# Reshaping an antibody Fv against ribosomal protein L31

The starting design is an antibody Fv that sets acidic loops against a lysine- and arginine-rich face of its target, the putative 60S ribosomal protein L31 from Oxymonadida. All structures here are modelled, so read every effect on binding as a prediction, not a measurement.

Target sequence: MVKGTAQPKKKIQRRDKGPKAIELTIHLHKALHDTQFKKRANRAIKTIRGRAKKLLRTRDVRIDPQVNGYVWKNGIRNVPNRIRVRFERKINDKEDAKDKYFVEVKFLDVKSFHNLKSKRAEVSSK

Starting design: VH: EVKLEESGGGLVQPGGSMKLSCVASGFSFGPYEMNWVRQSPEKGLDWVAEIEDLDGEEVTHYAESVKGRFTISRDDSKNSVYLQMNNLRPEDTGIYYCTPEGYDDSYWGQGTLVTVSA VL: DVVMTQTPLSLPVSLGDQASISCRSSQSLYLSKGYTFLHWFLQKPGQSPKLLIYKVSNRDSGVPERFSGSGSGTDFTLKISRVEAEDLGVYFCSQSSYSPITFGGGTKLEIK

Folding the sequences together gives this model.
């Protein structure tokens, strides 16, 4: 094989692979341990948002209403201990978007959290 | 120099088990998505499984044909990825490759042959 | 899963001929500007696949200029302007726009 251009050095570089979806369980009770009762629901939403930002590397996180509904279902003080969510990373089509991707956070209604591990899922189309 | 080395293949009877290993040198694969892909004359190139560590969250995905029978895992301290294969079937026969991506940075090792035959 | 269909399955050529290989996907691989993850590999006898072209038309480092890729959406083409003996083998297209990664069935480039 004959080179036509300068070869890049060495290491495999991580490449942007586009859309991605993952399903995971977020353990809200640990995040809320020292949180005043009146602040728990808002702190839970911030925890979910923060997890999505970190895992999928975007600041543009959009929480689906069903997630908010589940977190608040028993009032501000009685936030569920766990939530199963799907994080869906999609390409941001806005011309002047600061972030290449945005993440939608969707609620997964499960009967049990037993043995649910984090797994890759299909990105839903619109 | 980037190098991937698959090992652990061999001959196994149907219903048997086998564990494949892949060791990388010349880069740290810890932050990358790692895949197992197999090749056979009948089916060509056939994706098997993927694993990624997203900031401490280990995320996996399996082909439907291997779900429940195969388990992908990784050990970042050894720069290695593994494929535990249980309840093997003749259709699992092929050369198994581990590969980080299918992009401009994609590299393939020499593969390890798995033969499932009575 | 995205199905990748390659044609022809076998392509006999004489050295010096132009070769053209087609790859078609079951859905558009276009995600946004500059984000169409369609790739081409060459597997020579007894070897593992090697990347030739990434993202439709970009040659990998060290790939000769006689290899070119083109296409968009669902239809993609690899061309070899003048086939040399070292170009013989099996060519695969693959897509990574969507999970899981999927591959074409291969095209064997061989001497007439």
């Amino acid at each position: 094989m004959v080179k036509g251009t300068a070869q890049p050095k060495k290491k495999i570089q991580r490449r942007d692979k586009g859309p991605k979806a993952i399903e995971l369980t977020i353990h809200l009770h640990k995040a809320l341990h020292d949180t005043q009762f009146k602040k728990r629901a808002n702190r839970a939403i911030k925890t979910i948002r923060g997890r999505a930002k970190k895992l999928l590397r975007t600041r543009d996180v959009r929480i689906d209403p069903q997630v908010n509904g589940y977190v608040w279902k028993n009032g501000i003080r009685n936030v569920p201990n766990r939530i199963r969510v799907r994080f869906e990373r999609k390409i941001n089509d806005k011309e002047d978007a600061k972030d290449k991707y945005f993440v939608e956070v969707k609620f997964l209604d499960v009967k049990s959290f037993h043995n649910l591990k984090s797994k890759r899922a299909e990105v839903s189309s619109k | 120099e980037v190098k991937l080395e698959e090992s652990g293949g061999g001959l196994v009877q149907p219903g048997g088990s086998m564990k494949l290993s892949c060791v990388a040198s010349g880069f740290s694969f810890g932050p990358y998505e790692m895949n197992w892909v197999r090749q056979s004359p009948e089916k060509g190139l056939d994706w098997v499984a993927e694993i990624e560590d997203l900031d401490g969250e280990e995320v996996t995905h399996y082909a439907e044909s291997v779900k429940g029978r195969f388990t992908i895992s990784r050990d970042d301290s050894k720069n290695s990825v593994y494929l535990q294969m249980n309840n093997l079937r003749p259709e699992d026969t092929g050369i198994y490759y581990c590969t980080p991506e299918g992009y401009d940075d994609s590299y393939w090792g020499q593969g390890t042959l798995v033969t499932v035959s009575a | 899963d995205v199905v990748m269909t390659q044609t022809p399955l076998s392509l006999p050529v004489s050295l010096g001929d132009q070769a053209s290989i087609s790859c078609r996907s079951s859905q558009s691989l276009y995600l946004s500007k500059g984000y169409t993850f369609l790739h081409w590999f060459l597997q020579k006898p007894g070897q593992s696949p090697k990347l030739l072209i990434y993202k439709v038309s970009n040659r990998d480092s060290g790939v000769p200029e006689r290899f070119s890729g083109s296409g968009s959406g669902t239809d993609f083409t690899l061309k070899i302007s003048r086939v040399e003996a070292e170009d013989l083998g099996v060519y695969f297209c693959s897509q990574s726009s969507y999970s899981p990664i999927t591959f074409g069935g291969g095209t064997k480039l061989e001497i007439k």

Numbering runs sequentially along each chain. Heavy-chain CDR-H2 forms salt bridges with target R14, K20, R51 and R120, as well as K54, and packs against target I22. Heavy-chain aromatics gather around target I12, while light-chain CDR-L1 lies against target P19, I91 and K100. Each candidate is built on the baseline, the best design so far.

## Heavy-chain L54->F, D55->E and D104->E

With these changes, predicted binding falls below the baseline. Heavy-chain L54 packs on target I22, while D55 and D104 pair with target K54 and R15. Larger side chains may spoil that fit even with charge preserved, but the candidate has no reliable pose to check.

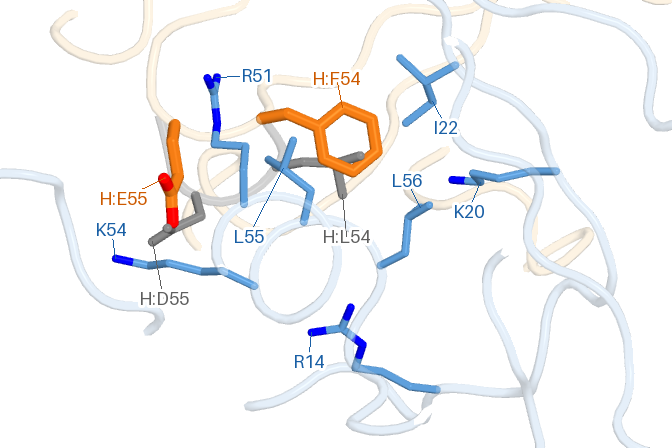
Heavy-chain L54->F and D55->E near target I22 and K54, with old side chains gray, new ones orange and target residues blue. In every panel, a dashed line is a polar contact in that particular model; only those that persist from model to model count as bonds in the text.

## Heavy-chain L54->F and D104->E, light-chain L31->G

Following these changes, modelled binding is reduced. Besides enlarging the residues at target I22 and R15, they remove the CDR-L1 leucine that covers target P19 and I91. The placement is uncertain, leaving the cause open.

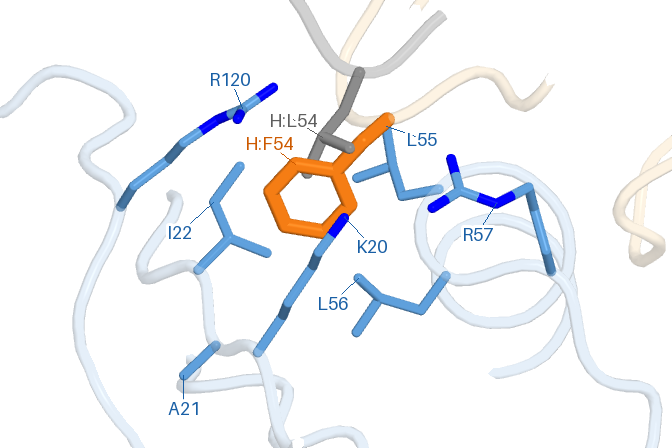
Heavy-chain L54->F near target K20, I22 and L55.

## Heavy-chain F27->R and E33->D, light-chain Y35->F

This set is predicted to underperform the baseline, and its docking is unresolved. In CDR-H1, arginine replaces a ring resting on target I12, and aspartate shortens the acid reaching target K17 and R120. Light-chain F35 lacks the hydroxyl available for bonding to target K100.

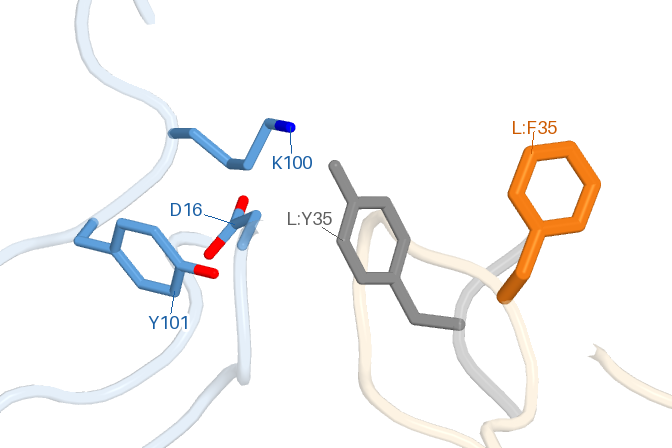
Light-chain Y35->F overlaid on the baseline pose, near target D16 and K100.

## Heavy-chain E33->Q, Y103->H and D105->Y

Computed binding by this variant trails the baseline, with no dependable pose. Heavy-chain Q33 cannot keep the salt bridges to target K17 and R120, a plausible cost. The two replaced CDR-H3 residues only graze target I12, R14 and R15.

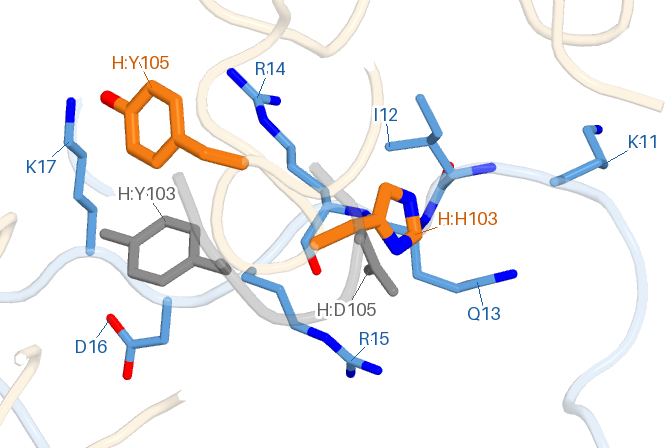
Heavy-chain Y103->H and D105->Y overlaid on the baseline pose, near target I12, R14 and R15.

## Heavy-chain D53->E, light-chain L31->G

My read on this pair is a probable loss in predicted affinity. Heavy-chain D53 has no stable target contact, so suspicion falls on losing the light-chain leucine against target P19 and I91. The model is too uncertain to confirm it.

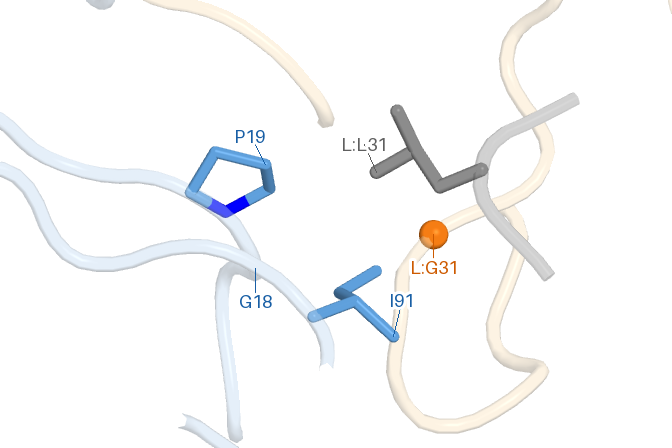
Light-chain L31->G overlaid on the baseline pose, near target P19 and I91.

## Heavy-chain Y103->F, light-chain Y35->N and S96->D

Together, these changes lower predicted affinity. Light-chain N35 gives up a ring lying against target D16 and K100. Heavy-chain Y103 and light-chain S96 only brush target R15 and K17, and no trustworthy pose shows whether the new acid finds a partner.

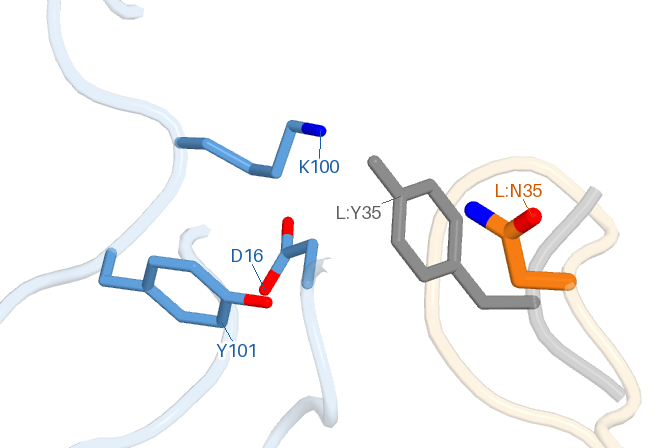
Light-chain Y35->N overlaid on the baseline pose, near target D16 and K100.

## Heavy-chain E58->Q, light-chain S97->D and S99->E

With this trio, expected binding goes down and the pose is unsettled. All three positions are peripheral. The new CDR-L3 acids might suit target K17 and R120, but light-chain position 99 also borders target E122, which could repel a glutamate.

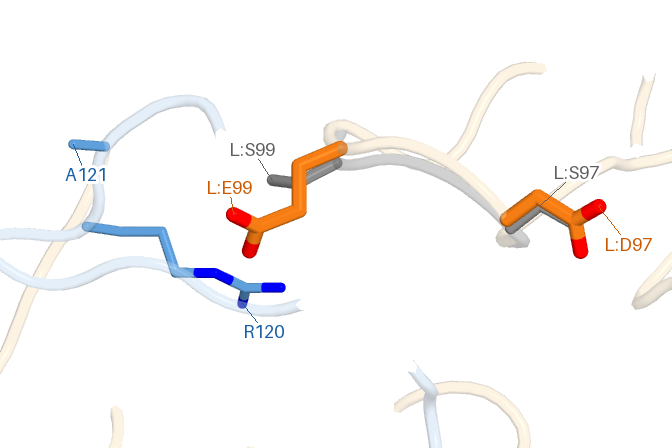
Light-chain S97->D and S99->E overlaid on the baseline pose, near target R120 and A121.

## Heavy-chain L54->F and E58->T, light-chain L31->G

After these changes, predicted binding is weaker, with no clear docking. Heavy-chain E58 merely skims target S118, whereas the leucines pack on target I22, P19 and I91. Both leucine changes recur in weaker candidates, but neither is isolated.

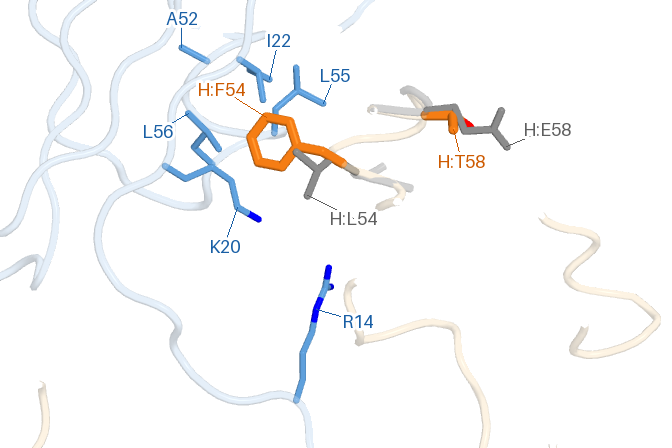
Heavy-chain L54->F and E58->T overlaid on the baseline pose, near target K20, I22 and L55.

## Light-chain Y35->N and S99->Y

This pair is computed to fall short of the baseline. It removes the ring at target D16 and K100 and adds one near target R120 and E122. Without a credible pose, contacts cannot explain the result.

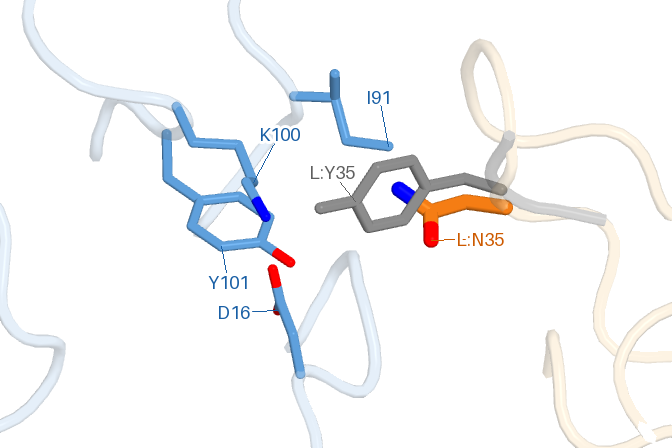
Light-chain Y35->N overlaid on the baseline pose, near target D16, I91 and K100.

## Heavy-chain D104->Y and Y107->R

Predicted binding by this variant lags the baseline. These CDR-H3 changes remove the acid paired with target R15 and put a positive charge where tyrosine meets target I12. Both look like poor matches, though the placement is doubtful.

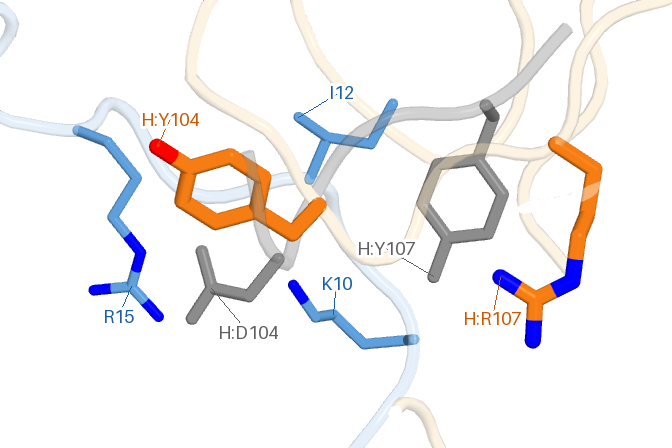
Heavy-chain D104->Y and Y107->R overlaid on the baseline pose, near target K10, I12 and R15.

## Heavy-chain E58->V, light-chain L31->V and Y35->D

I read this set as a probable gain in predicted affinity. Heavy-chain V58 still only skims target S118. Light-chain V31 leaves target P19 and I91 to graze K17 and G18, and light-chain D35 has no lasting contact.

The pose shifts: light-chain S32 and F37 now pack on target K100 and R15, and light-chain S99 hydrogen-bonds to target R120. Heavy-chain P100 and Y107 release target I12. The gain may come from this reseating, since the new side chains touch little. The candidate becomes the baseline.

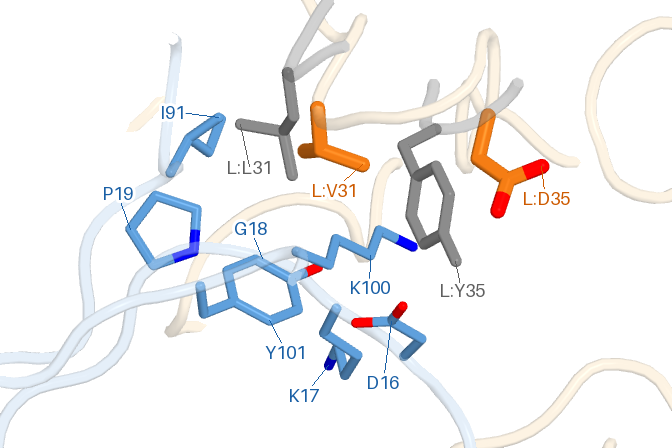
Light-chain L31->V and Y35->D near target K17, G18, P19 and K100.

## Heavy-chain E101->K, light-chain K33->N

These changes sharply lower predicted affinity and leave no convincing pose. In the baseline, heavy-chain E101 forms salt bridges with target R15 and K17, and light-chain K33 packs on target K100. Reversing that charge, with no new acid nearby, may be costly.

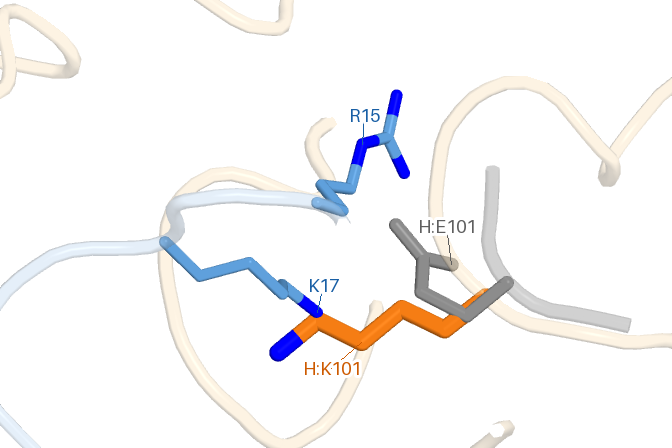
Heavy-chain E101->K overlaid on the baseline pose, near target R15 and K17.

## Heavy-chain Y32->Q and E101->A

With this pair, modelled binding drops below the baseline. Heavy-chain Q32 keeps the packing on target I12 and adds a hydrogen bond to its backbone, but heavy-chain A101 loses the bridges to target R15 and K17. Heavy-chain F27 and Y103 gain packing, while light-chain F37 leaves target R15. The unreplaced acid seems the likelier cost.

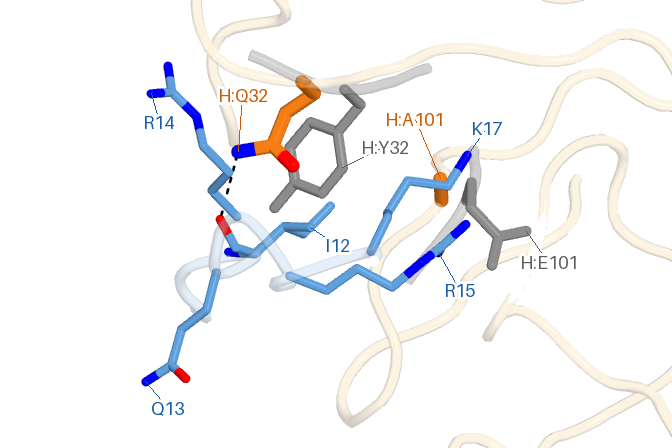
Heavy-chain Y32->Q and E101->A near target I12, R15 and K17.

## Heavy-chain Y32->H, E57->Y and G102->W

Following these changes, computed binding is reduced. Heavy-chain H32 still meets target I12, and W102 only brushes target K10 and R15. Heavy-chain Y57 packs against target L24, R51 and L55 and hydrogen-bonds to R51, but gives up the R51 salt bridge and the bond to target S118. Extra packing may not compensate for the lost charge.

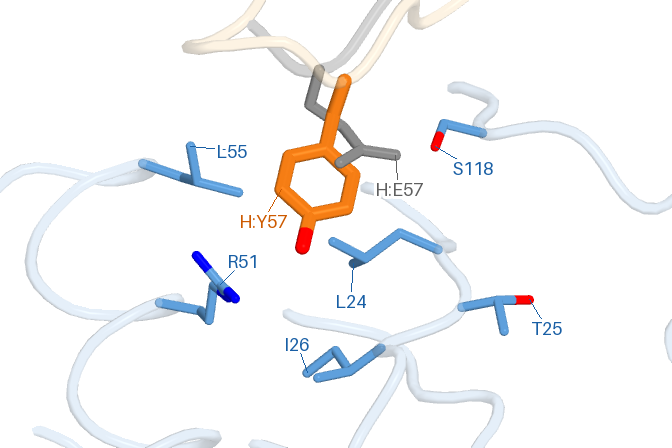
Heavy-chain E57->Y near target L24, R51, L55 and S118.

## Heavy-chain Y32->I and E57->Q, light-chain S96->Q

This set is expected to underperform the baseline. Heavy-chain I32 keeps contact with target I12. Heavy-chain Q57 hydrogen-bonds to target R51 and S118, but again the salt bridge is gone. Light-chain Q96 also loses the bonds that serine makes to target R15 and K17, so either loss could matter.

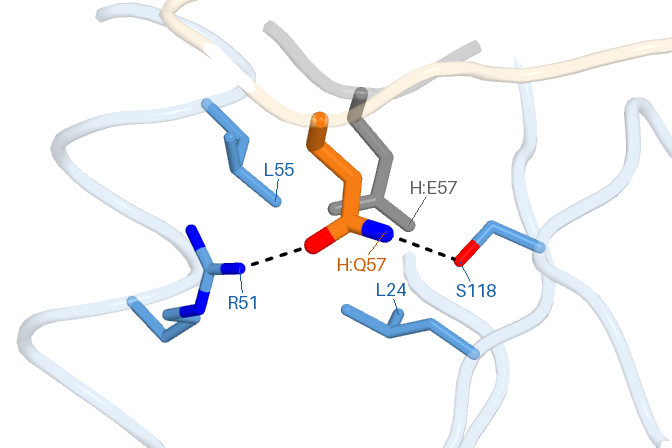
Heavy-chain E57->Q near target L24, R51 and S118.

## Light-chain S32->G and K33->N

Predicted binding by this variant surpasses the baseline. Both CDR-L1 positions leave target K100: G32 grazes target I91, and N33 hydrogen-bonds to the backbone of target D16. As the pose shifts, heavy-chain T60 gains a backbone bond with target S118. Light-chain F37 moves from target R15 to K17, and light-chain S99 trades its bond to target R120 for packing.

Removing a lysine beside a target lysine may ease repulsion, and glycine may let the loop settle. Both changes carry forward.

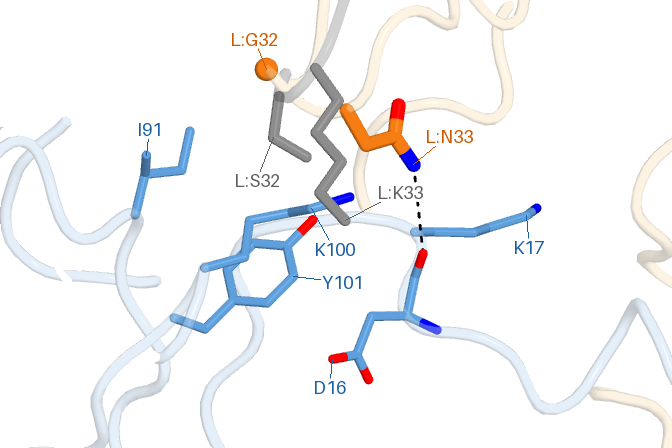
Light-chain S32->G and K33->N near target D16, I91 and K100.

## Heavy-chain S28->T, E101->K and Y103->D

My read here is that predicted affinity probably rises. Heavy-chain position 28 stays clear of the target. Heavy-chain K101 gives up the bridge to target K17 and packs on target R15, despite like charges at R15 and R120. Heavy-chain D103, replacing a tyrosine that skims target Q13, takes over the K17 bridge.

The pose moves again. Heavy-chain G102 gains a backbone bond to target R15, light-chain N33 switches from target D16 to K100, and light-chain F37 leaves target K17. Relocating the acid may explain why E101->K is tolerated here, although the baseline also differs from the earlier attempt. All three changes are kept.

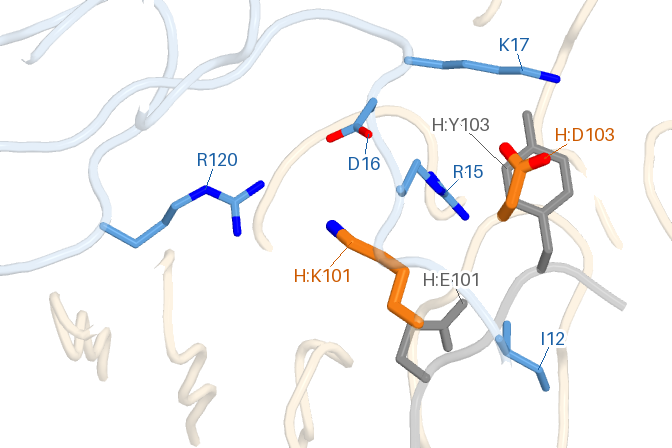
Heavy-chain E101->K and Y103->D near target R15, K17 and R120.

## The resulting design

This last candidate is the best overall, with a confidently modelled interface and predicted binding far better than the start. It carries heavy-chain S28->T, E58->V, E101->K and Y103->D, plus light-chain L31->V, S32->G, K33->N and Y35->D.

Final design: VH: EVKLEESGGGLVQPGGSMKLSCVASGFTFGPYEMNWVRQSPEKGLDWVAEIEDLDGEVVTHYAESVKGRFTISRDDSKNSVYLQMNNLRPEDTGIYYCTPKGDDDSYWGQGTLVTVSA VL: DVVMTQTPLSLPVSLGDQASISCRSSQSLYVGNGDTFLHWFLQKPGQSPKLLIYKVSNRDSGVPERFSGSGSGTDFTLKISRVEAEDLGVYFCSQSSYSPITFGGGTKLEIK

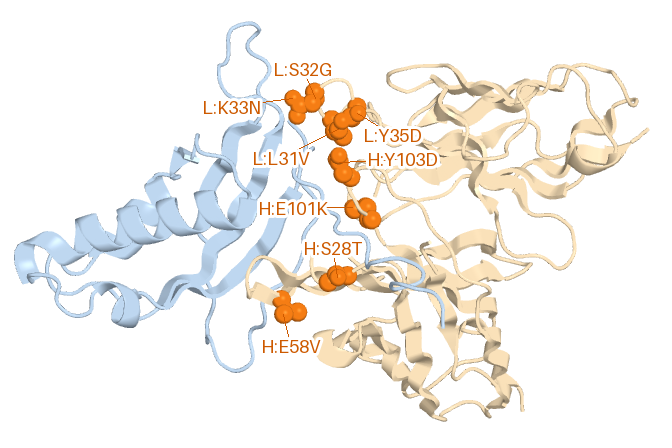
The whole final complex, with the target pale blue, the binder pale orange and side chains that differ from the start as orange spheres.

## What this target wants

The predictions favor well-placed acids. Heavy-chain E33, E50 and E52 surround target R120, with E52 also reaching K20. Heavy-chain D55 pairs with target R14, and E57 with target R51. Heavy-chain D103 and light-chain D35 share target K17.

Hydrophobic contacts complete the fit: heavy-chain F27 and Y32 on target I12, and heavy-chain L54 and V59 on target I22. In CDR-L1, compact residues are favored, with V31 against target P19, glycine at 32, and neutral N33 beside target K100 and Y101. Light-chain S96 bonds to target R15, and the heavy-chain T60 backbone to target S118 and R120.

The models argue against neutralizing heavy-chain E33 or E57, removing the CDR-H3 acid at target K17 without a replacement, enlarging heavy-chain L54, or cutting light-chain L31 to glycine. No change is tested alone, so these preferences remain inferences from combinations.